This site asks a binder to cover hydrophobic surface while accommodating a row of negative charges. The target is a predicted metal-binding protein, possibly a single domain of it, and the site combines a glutamate-rich helix with nonpolar side chains on and beside that helix. The binder is a nanobody. None of these designs has been made or assayed, so all structures and binding effects are computed.

Target sequence: MGMKIGILHCLEATKVCAGCGCLDAFNLKKGSFTEYAKDDVLAAYFTCNGCKKQNCASPKEDKGMIEKVKRLQSEGIDVVHVGVCCENADGGFCERIEEIVEMIELKGIQIKNRTHV

Starting nanobody: EVQLQASGGGLVQAGGSLRLSCAASGSIVKLLRSAWYRQSPGKERELVAKSGLLNTYYADSVKGRFTISNDAAKNTVDLQMNSLKPEDTAVYYCNAVFMIPEGGEYVALDVWGQGTQVTVSS

Structure prediction before any mutation:
């Protein structure tokens, strides 16, 4: 049985990003997906639901994010990759993304960085 | 209860090195995130280095000179500071987020160590 992979990406980036790079990279096993086999599947594709710039609640108080993380676990997601669009200009990550990946890790789901690169 | 105990501060001449360490005590499953902050008199606390599940970040002022690391077996969070400058003089604080057991599940616990003074003389 193949692995089930998820991709977490930035909500703000979706205003201009159609997801093509990340999906192409997974489908062709490029970028950060080179180690995956043919029977590994992309089973989740989701956003951070917003950021502090939009006065969003912290992820642990965000009922939508709590439900997403529960669903990742119940669907048997093995690993979540964090999209390049989640990186700040200085190479870091926003605090919301960092907290979300911690929530996911608490459920026994592996976190990996990057997608098409 | 989890606690972080900081050590390694002191007085050093410019160009020298120091290694700061924070040792965690308590029931810890895993280190999720670690960071070092510093605060100089009259200034706001600033992030110096951070290491998490995704990557490692360094402030521009310390990049190439400081290295954050951790030892999962010893449950320590370390900051190696090389080529120290008088401008690095500050109280340094470690911070960590740990995965800990709580009931039949795991939770994240955010913990701060006490400050340790680093003084770099010219």
């Amino acid at each position: 049985m193949g692995m089930k992979i998820g991709i977490l990406h930035c909500l703000e980036a979706t205003k201009v990003c159609a997801g093509c790079g990340c999906l192409d990279a997974f489908n062709l096993k490029k970028g950060s997906f080179t180690e995956y086999a043919k029977d590994d599947v992309l089973a989740a594709y989701f956003t951070c639901n917003g950021c502090k710039k939009q006065n969003c609640a912290s992820p642990k108080e965000d009922k939508g994010m709590i439900e997403k993380v529960k669903r990742l676990q119940s669907e048997g997601i093995d690993v979540v990759h964090v999209g390049v669009c989640c990186e700040n200009a200085d190479g870091g990550f926003c605090e919301r993304i960092e907290e979300i990946v911690e929530m996911i890790e608490l459920k026994g789901i592996q976190i990996k960085n990057r997608t098409h690169v | 209860e989890v606690q972080l105990q900081a050590s390694g501060g002191g007085l050093v001449q410019a160009g020298g090195s120091l290694r700061l360490s924070c040792a965690a005590s308590g029931s810890i499953v895993k280190l999720l995130r670690s960071a070092w902050y510093r605060q100089s008199p009259g200034k706001e606390r600033e992030l110096v280095a951070k290491s998490g599940l995704l990557n490692t970040y360094y402030a521009d002022s310390v990049k190439g000179r400081f290295t954050i690391s951790n030892d999962a077996a010893k449950n320590t969070v370390d900051l190696q500071m090389n080529s120290l400058k008088p401008e690095d003089t500050a109280v340094y604080y470690c911070n960590a987020v740990f995965m800990i057991p709580e009931g039949g599940e795991y939770v994240a616990l955010d913990v701060w160590g006490q400050g340790t003074q680093v003084t770099v003389s010219s």

Numbering runs sequentially along each chain and follows no antibody convention. At the start, binder Lys30, Arg33 and Lys50 form salt bridges among target Glu98, Glu102 and Glu105. Binder Leu53 and Leu54, in CDR2, cover target Val82, Phe93, Val101 and Ile111, while binder Leu32 and Met99 lie along the helix.

## Round 1

N55Y+Y57M+M99F is predicted to diminish binding sharply. In the starting design, binder Asn55 hydrogen-bonds to the backbone of target Gly91, Tyr57 grazes target Asp90, and Met99 rests on target Glu105 and Leu106. The variant has no reliable pose, so the damaging substitution cannot be identified.

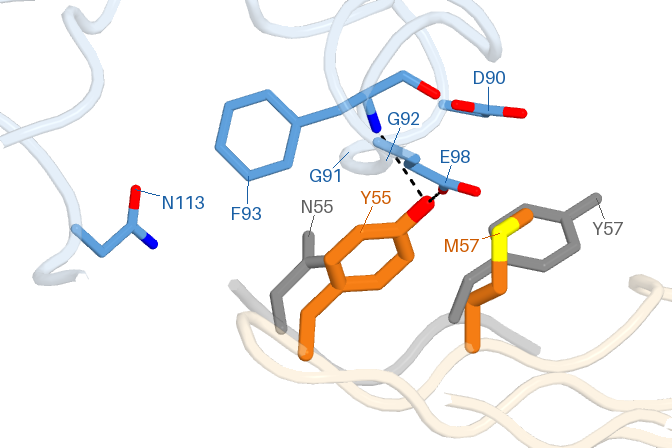
N55Y and Y57M near target Asp90, Gly91 and Phe93, with old side chains gray, new ones orange and target residues blue. The close-ups each come from a single predicted structure, whose polar contacts are dashed; the text goes by what most predictions agree on, which may be fewer bonds.

## Round 2

With L53F+L54I+Y106F, computed binding goes down. The pose shifts: binder Phe53 keeps target Val101 but gives up leucine's packing against Glu102, Glu105 and Ile111, and the salt bridges to target Glu98 disappear. New contacts, including binder Ile54 with target Ile97 and binder Phe106 with target Leu106, apparently do not compensate.

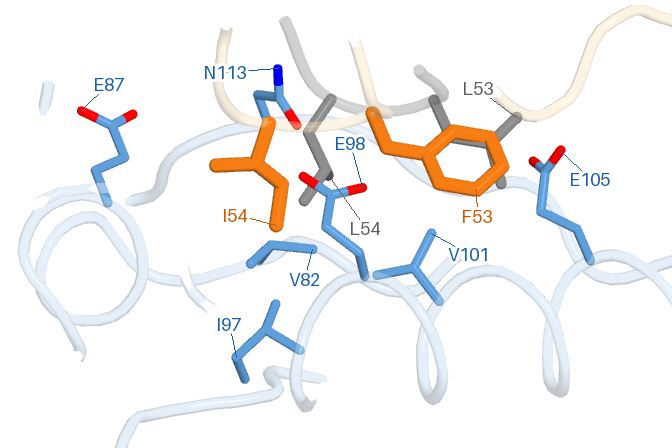
L53F and L54I among target Val82, Ile97, Glu98 and Val101.

## Round 3

With L32F+L54I+Y106F, computed binding goes up, and this becomes the best design so far. Binder Phe32 keeps leucine's contacts with target Glu102 and Glu105 and also reaches Leu106, which binder Phe106 only brushes. In a shifted pose, binder Ile54 leaves target Phe93 and nestles among Val82, Cys86, Glu87, Ile97, Glu98 and Val101. Round 2 shares both other substitutions, so the difference lies in adding binder Phe32, keeping Leu53, or both.

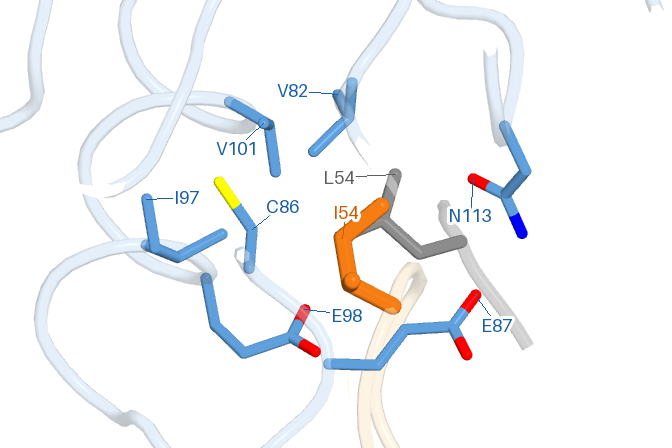
L54I beside target Val82, Cys86, Ile97 and Val101.

## Round 4

The predicted effect of L53R+F106T is strongly negative. Binder Leu53 rests on target Val101 while its backbone hydrogen-bonds to target Glu98 and Asn113. The variant cannot be placed with confidence, perhaps because a charged arginine is a poor partner for valine.

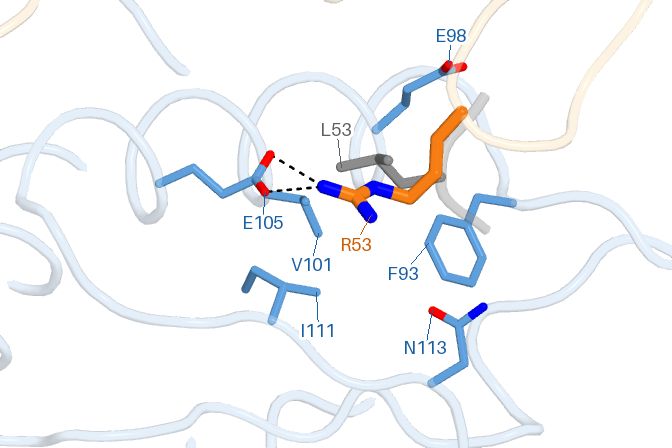
L53R near target Glu98, Val101 and Asn113.

## Round 5

S51G+G52S+L53Y sends computed binding far down, leaving no dependable pose. Binder Ser51 and Gly52 only skim target Phe93. Moving the glycine may alter the loop's shape, and tyrosine may be too bulky beside target Val101.

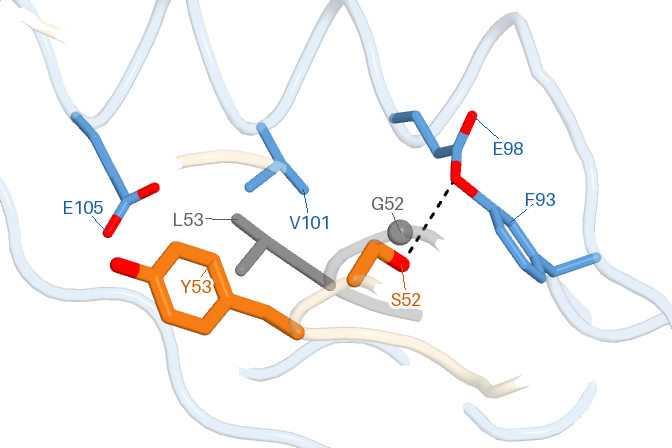
G52S and L53Y near target Phe93, Glu98 and Val101.

## Round 6

I54N+F106W is predicted to diminish binding greatly. No trustworthy pose emerges. Asparagine would put a polar amide where binder Ile54 meets target Val82, Ile97 and Val101, a plausible cost, although the tryptophan may contribute.

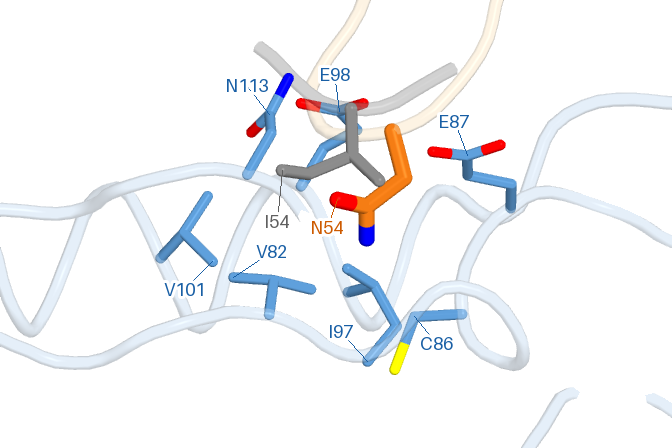
I54N, overlaid on the earlier pose, with target Val82, Ile97 and Val101.

## Round 7

For G52Y+I54M, computed binding drops steeply and the binder's placement is uncertain. Binder Gly52 lies near target Phe93 and Glu98, where a ring may not fit. Methionine is nonpolar but lacks isoleucine's compact, branched shape.

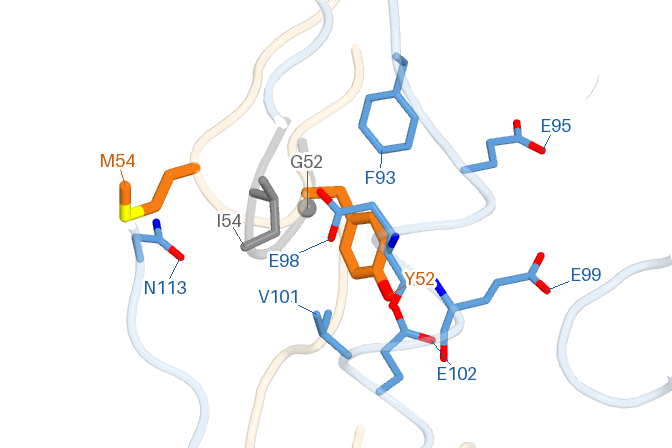
G52Y and I54M, overlaid on the earlier pose, with target Phe93, Glu98 and Val101.

## Round 8

G52K+I54V+N55D has a large negative predicted effect, with no settled pose. Binder Asn55 hydrogen-bonds to target Glu98, and aspartate would face that carboxylate with a like charge. The smaller valine and the loss of glycine could also hurt.

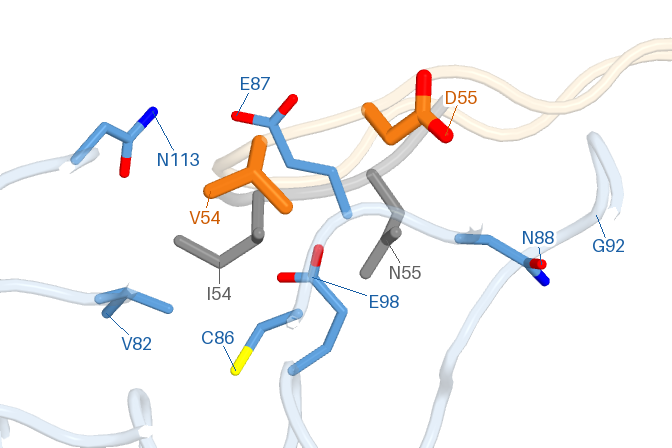
I54V and N55D, overlaid on the earlier pose, with target Val82, Asn88 and Glu98.

## Round 9

Under F32L+L53R, computed binding goes far down. The substitutions remove the binder ring that reaches target Leu106 and again put arginine at the position facing target Val101. Without a credible pose, either remains suspect.

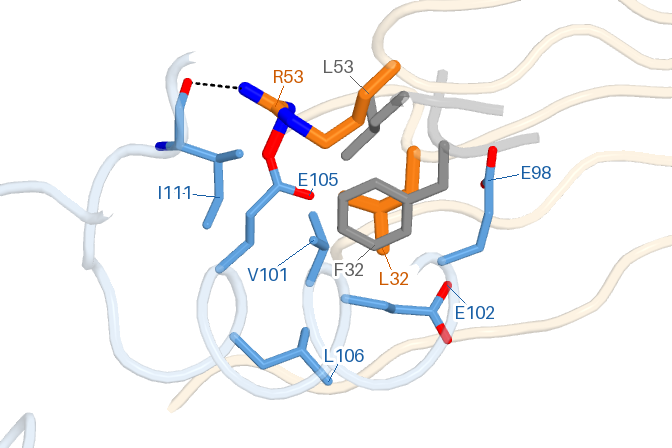
F32L and L53R near target Val101, Glu102, Glu105 and Leu106.

## Round 10

I54H+N55L+F106M is predicted to diminish binding markedly. Binder His54 lies against target Phe93, abandoning isoleucine's contacts around Val82 and Ile97. Binder Leu55 loses asparagine's hydrogen bonds to target Asn88 and Glu98, and binder Leu53 comes off target Val101. The loop seems to lose both nonpolar burial and polar anchoring.

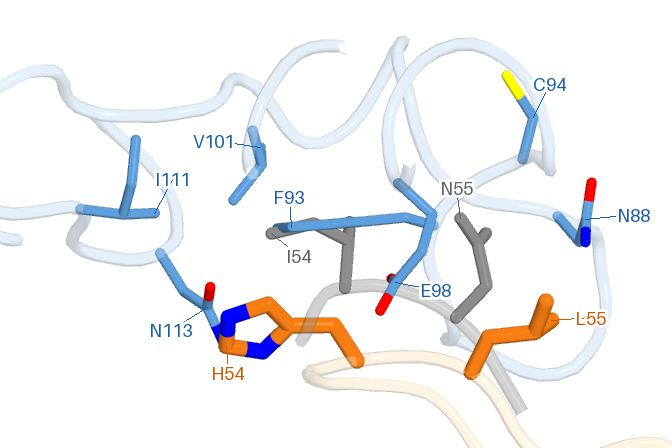
I54H and N55L near target Asn88, Phe93 and Glu98.

## Round 11

The predicted effect of F32L+S51N+A108M is strongly negative. Binder Leu32 retains only target Glu105, Asn51 makes no lasting contact, and binder Lys50 trades target Phe93 and Glu95 for Glu98. Binder Met108 gains packing against target Lys60, Glu102, Met103 and Leu106, but this apparently cannot offset the disruption.

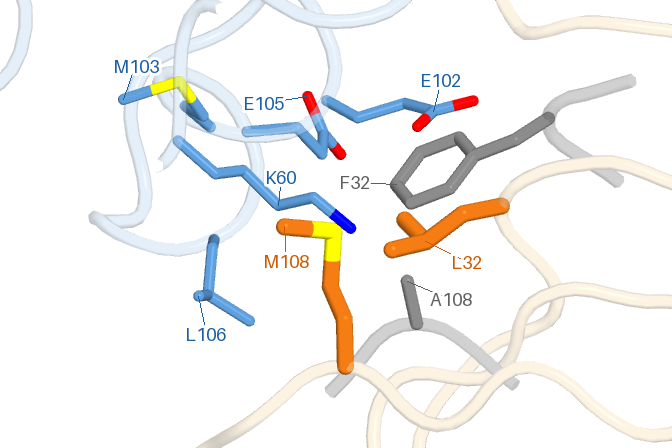
F32L and A108M near target Lys60, Glu102, Glu105 and Leu106.

## Round 12

With K30W+V107A, computed binding falls sharply, and no convincing pose remains. Tryptophan cannot replace the salt bridge from binder Lys30 to target Glu105. That seems the likelier cause, since binder Val107 hardly meets target Leu106.

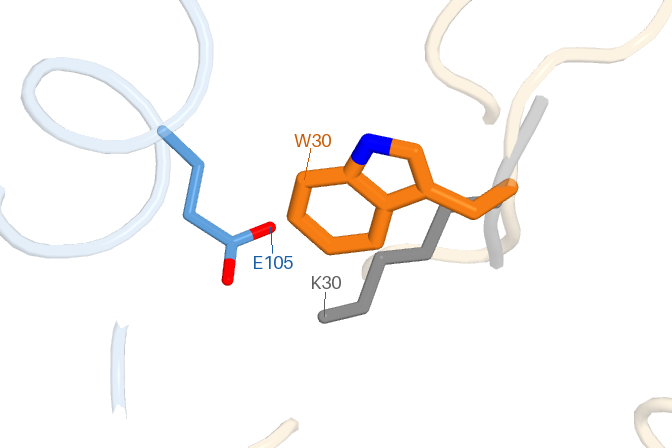
K30W, overlaid on the earlier pose, with target Glu105.

## Round 13

I54L+Y57S takes computed binding far down. Binder Leu54 keeps target Ile97 and Val101 but exchanges Val82, Cys86 and Glu87 for Phe93, suggesting that branching matters even between isomers. Binder Ser57 also loses tyrosine's packing against target Phe93, so either substitution could be responsible.

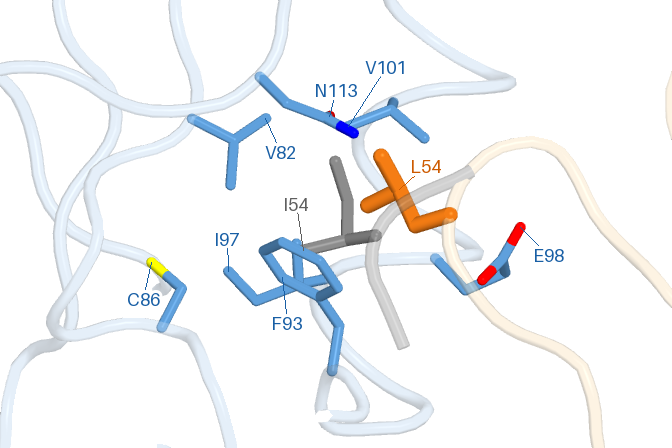
I54L among target Val82, Cys86, Phe93 and Ile97.

## Round 14

L53A+Y57V is predicted to diminish binding heavily, and the pose is unresolved. Both binder side chains shrink, which probably leaves target Val101 and Phe93 less covered.

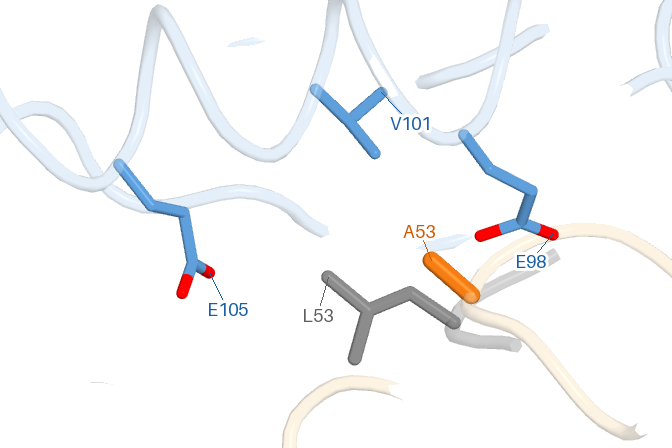
L53A, overlaid on the earlier pose, with target Glu98, Val101 and Glu105.

## Round 15

K50F+Y57H leaves computed binding about unchanged and is not carried forward. Binder Phe50 loses lysine's salt bridge to target Glu95 but lies against Phe93 and Glu98. Binder His57 preserves the contact with target Phe93, and binder Leu47 joins it. Added packing may balance the lost charge pair.

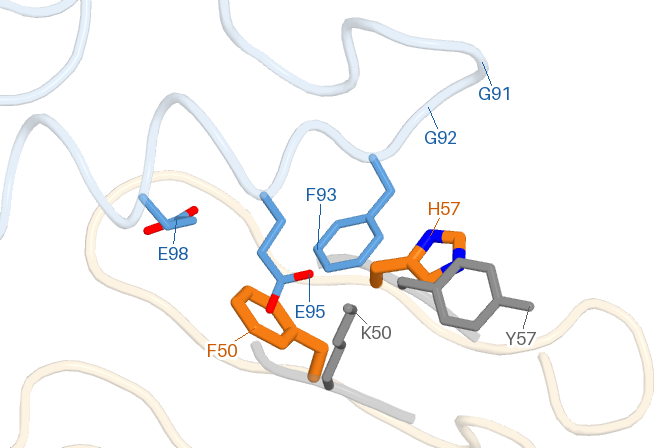
K50F and Y57H around target Phe93, Glu95 and Glu98.

## Round 16

For R33L+Y57K+F106Y, the predicted effect is large and negative, with no reliable placement. Leucine cannot form binder Arg33's salt bridge to target Glu102, and lysine removes the ring beside target Phe93. Either loss may matter.

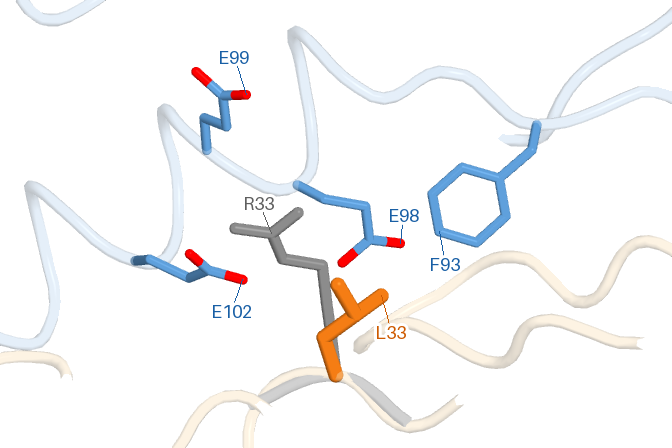
R33L, overlaid on the earlier pose, with target Glu98 and Glu102.

## Round 17

L53R+I54M drives computed binding steeply down. Both binder residues covering target Val101 change, and the pose becomes uncertain. Each substitution has appeared in other poorly performing variants, which suggests a bad fit, though neither is tested alone.

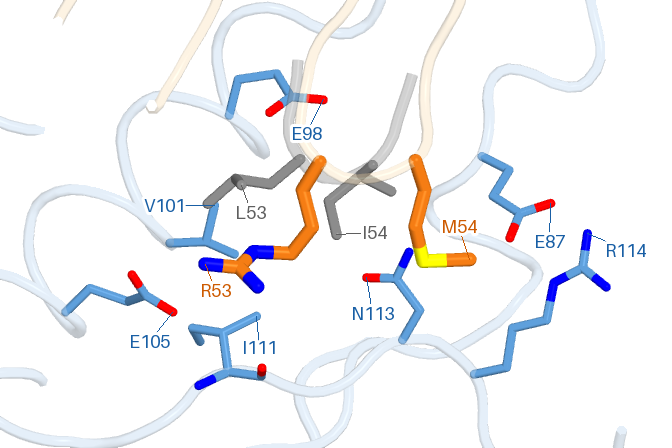
L53R and I54M, overlaid on the earlier pose, with target Glu87, Glu98 and Val101.

## Round 18

S51D+F106M is predicted to boost binding, and both substitutions are kept. Binder Met106 settles against target Leu106, which phenylalanine only brushes, perhaps because a flexible chain adapts better. Binder Arg33 gains packing with target Glu98, as does binder Met99 with target Glu105. Binder Asp51, like serine, merely grazes target Phe93, so its own contacts do not explain the gain.

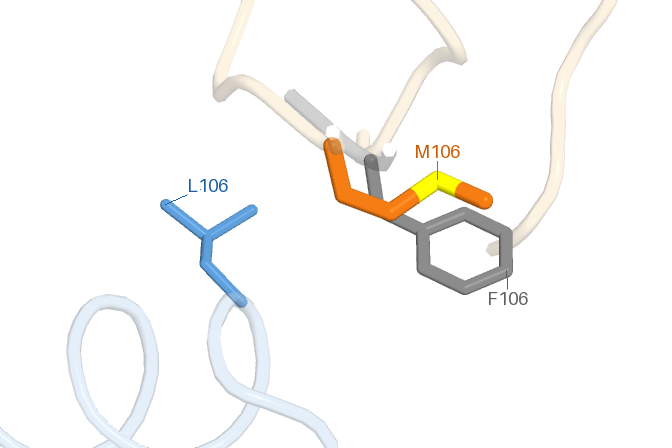
F106M beside target Leu106.

## The resulting design

The best design overall comes from round 18. It carries L32F+S51D+L54I+Y106M relative to the start and is predicted to bind far better, with a confidently modelled interface.

Final nanobody: EVQLQASGGGLVQAGGSLRLSCAASGSIVKLFRSAWYRQSPGKERELVAKDGLINTYYADSVKGRFTISNDAAKNTVDLQMNSLKPEDTAVYYCNAVFMIPEGGEMVALDVWGQGTQVTVSS

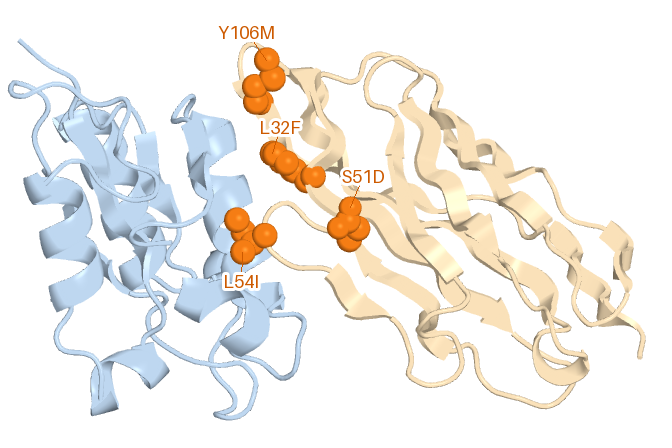
The final complex, with the target pale blue, the binder pale orange and side chains that differ from the start as orange spheres.

The predictions favor a closely fitted aliphatic core in CDR2: binder Leu53 against target Val101, and binder Ile54 among target Val82, Ile97 and Val101. Next to it, they favor a neutral hydrogen-bonding amide at binder position 55 for target Glu98, and a ring at position 57 for target Phe93.

Along the acidic helix, they favor positive binder residues, with Lys30 paired to target Glu105 and Arg33 to target Glu95 and Glu102. The charge at binder position 50 appears more negotiable. Binder Phe32, Met99 and Met106 supply nonpolar cover around target Leu106.

Because substitutions come in groups, the cautions are inferences. The predictions argue against enlarging binder Gly52, replacing Leu53 with a charged, aromatic or tiny residue, changing the shape or polarity of Ile54, and removing the positive charges at positions 30 and 33.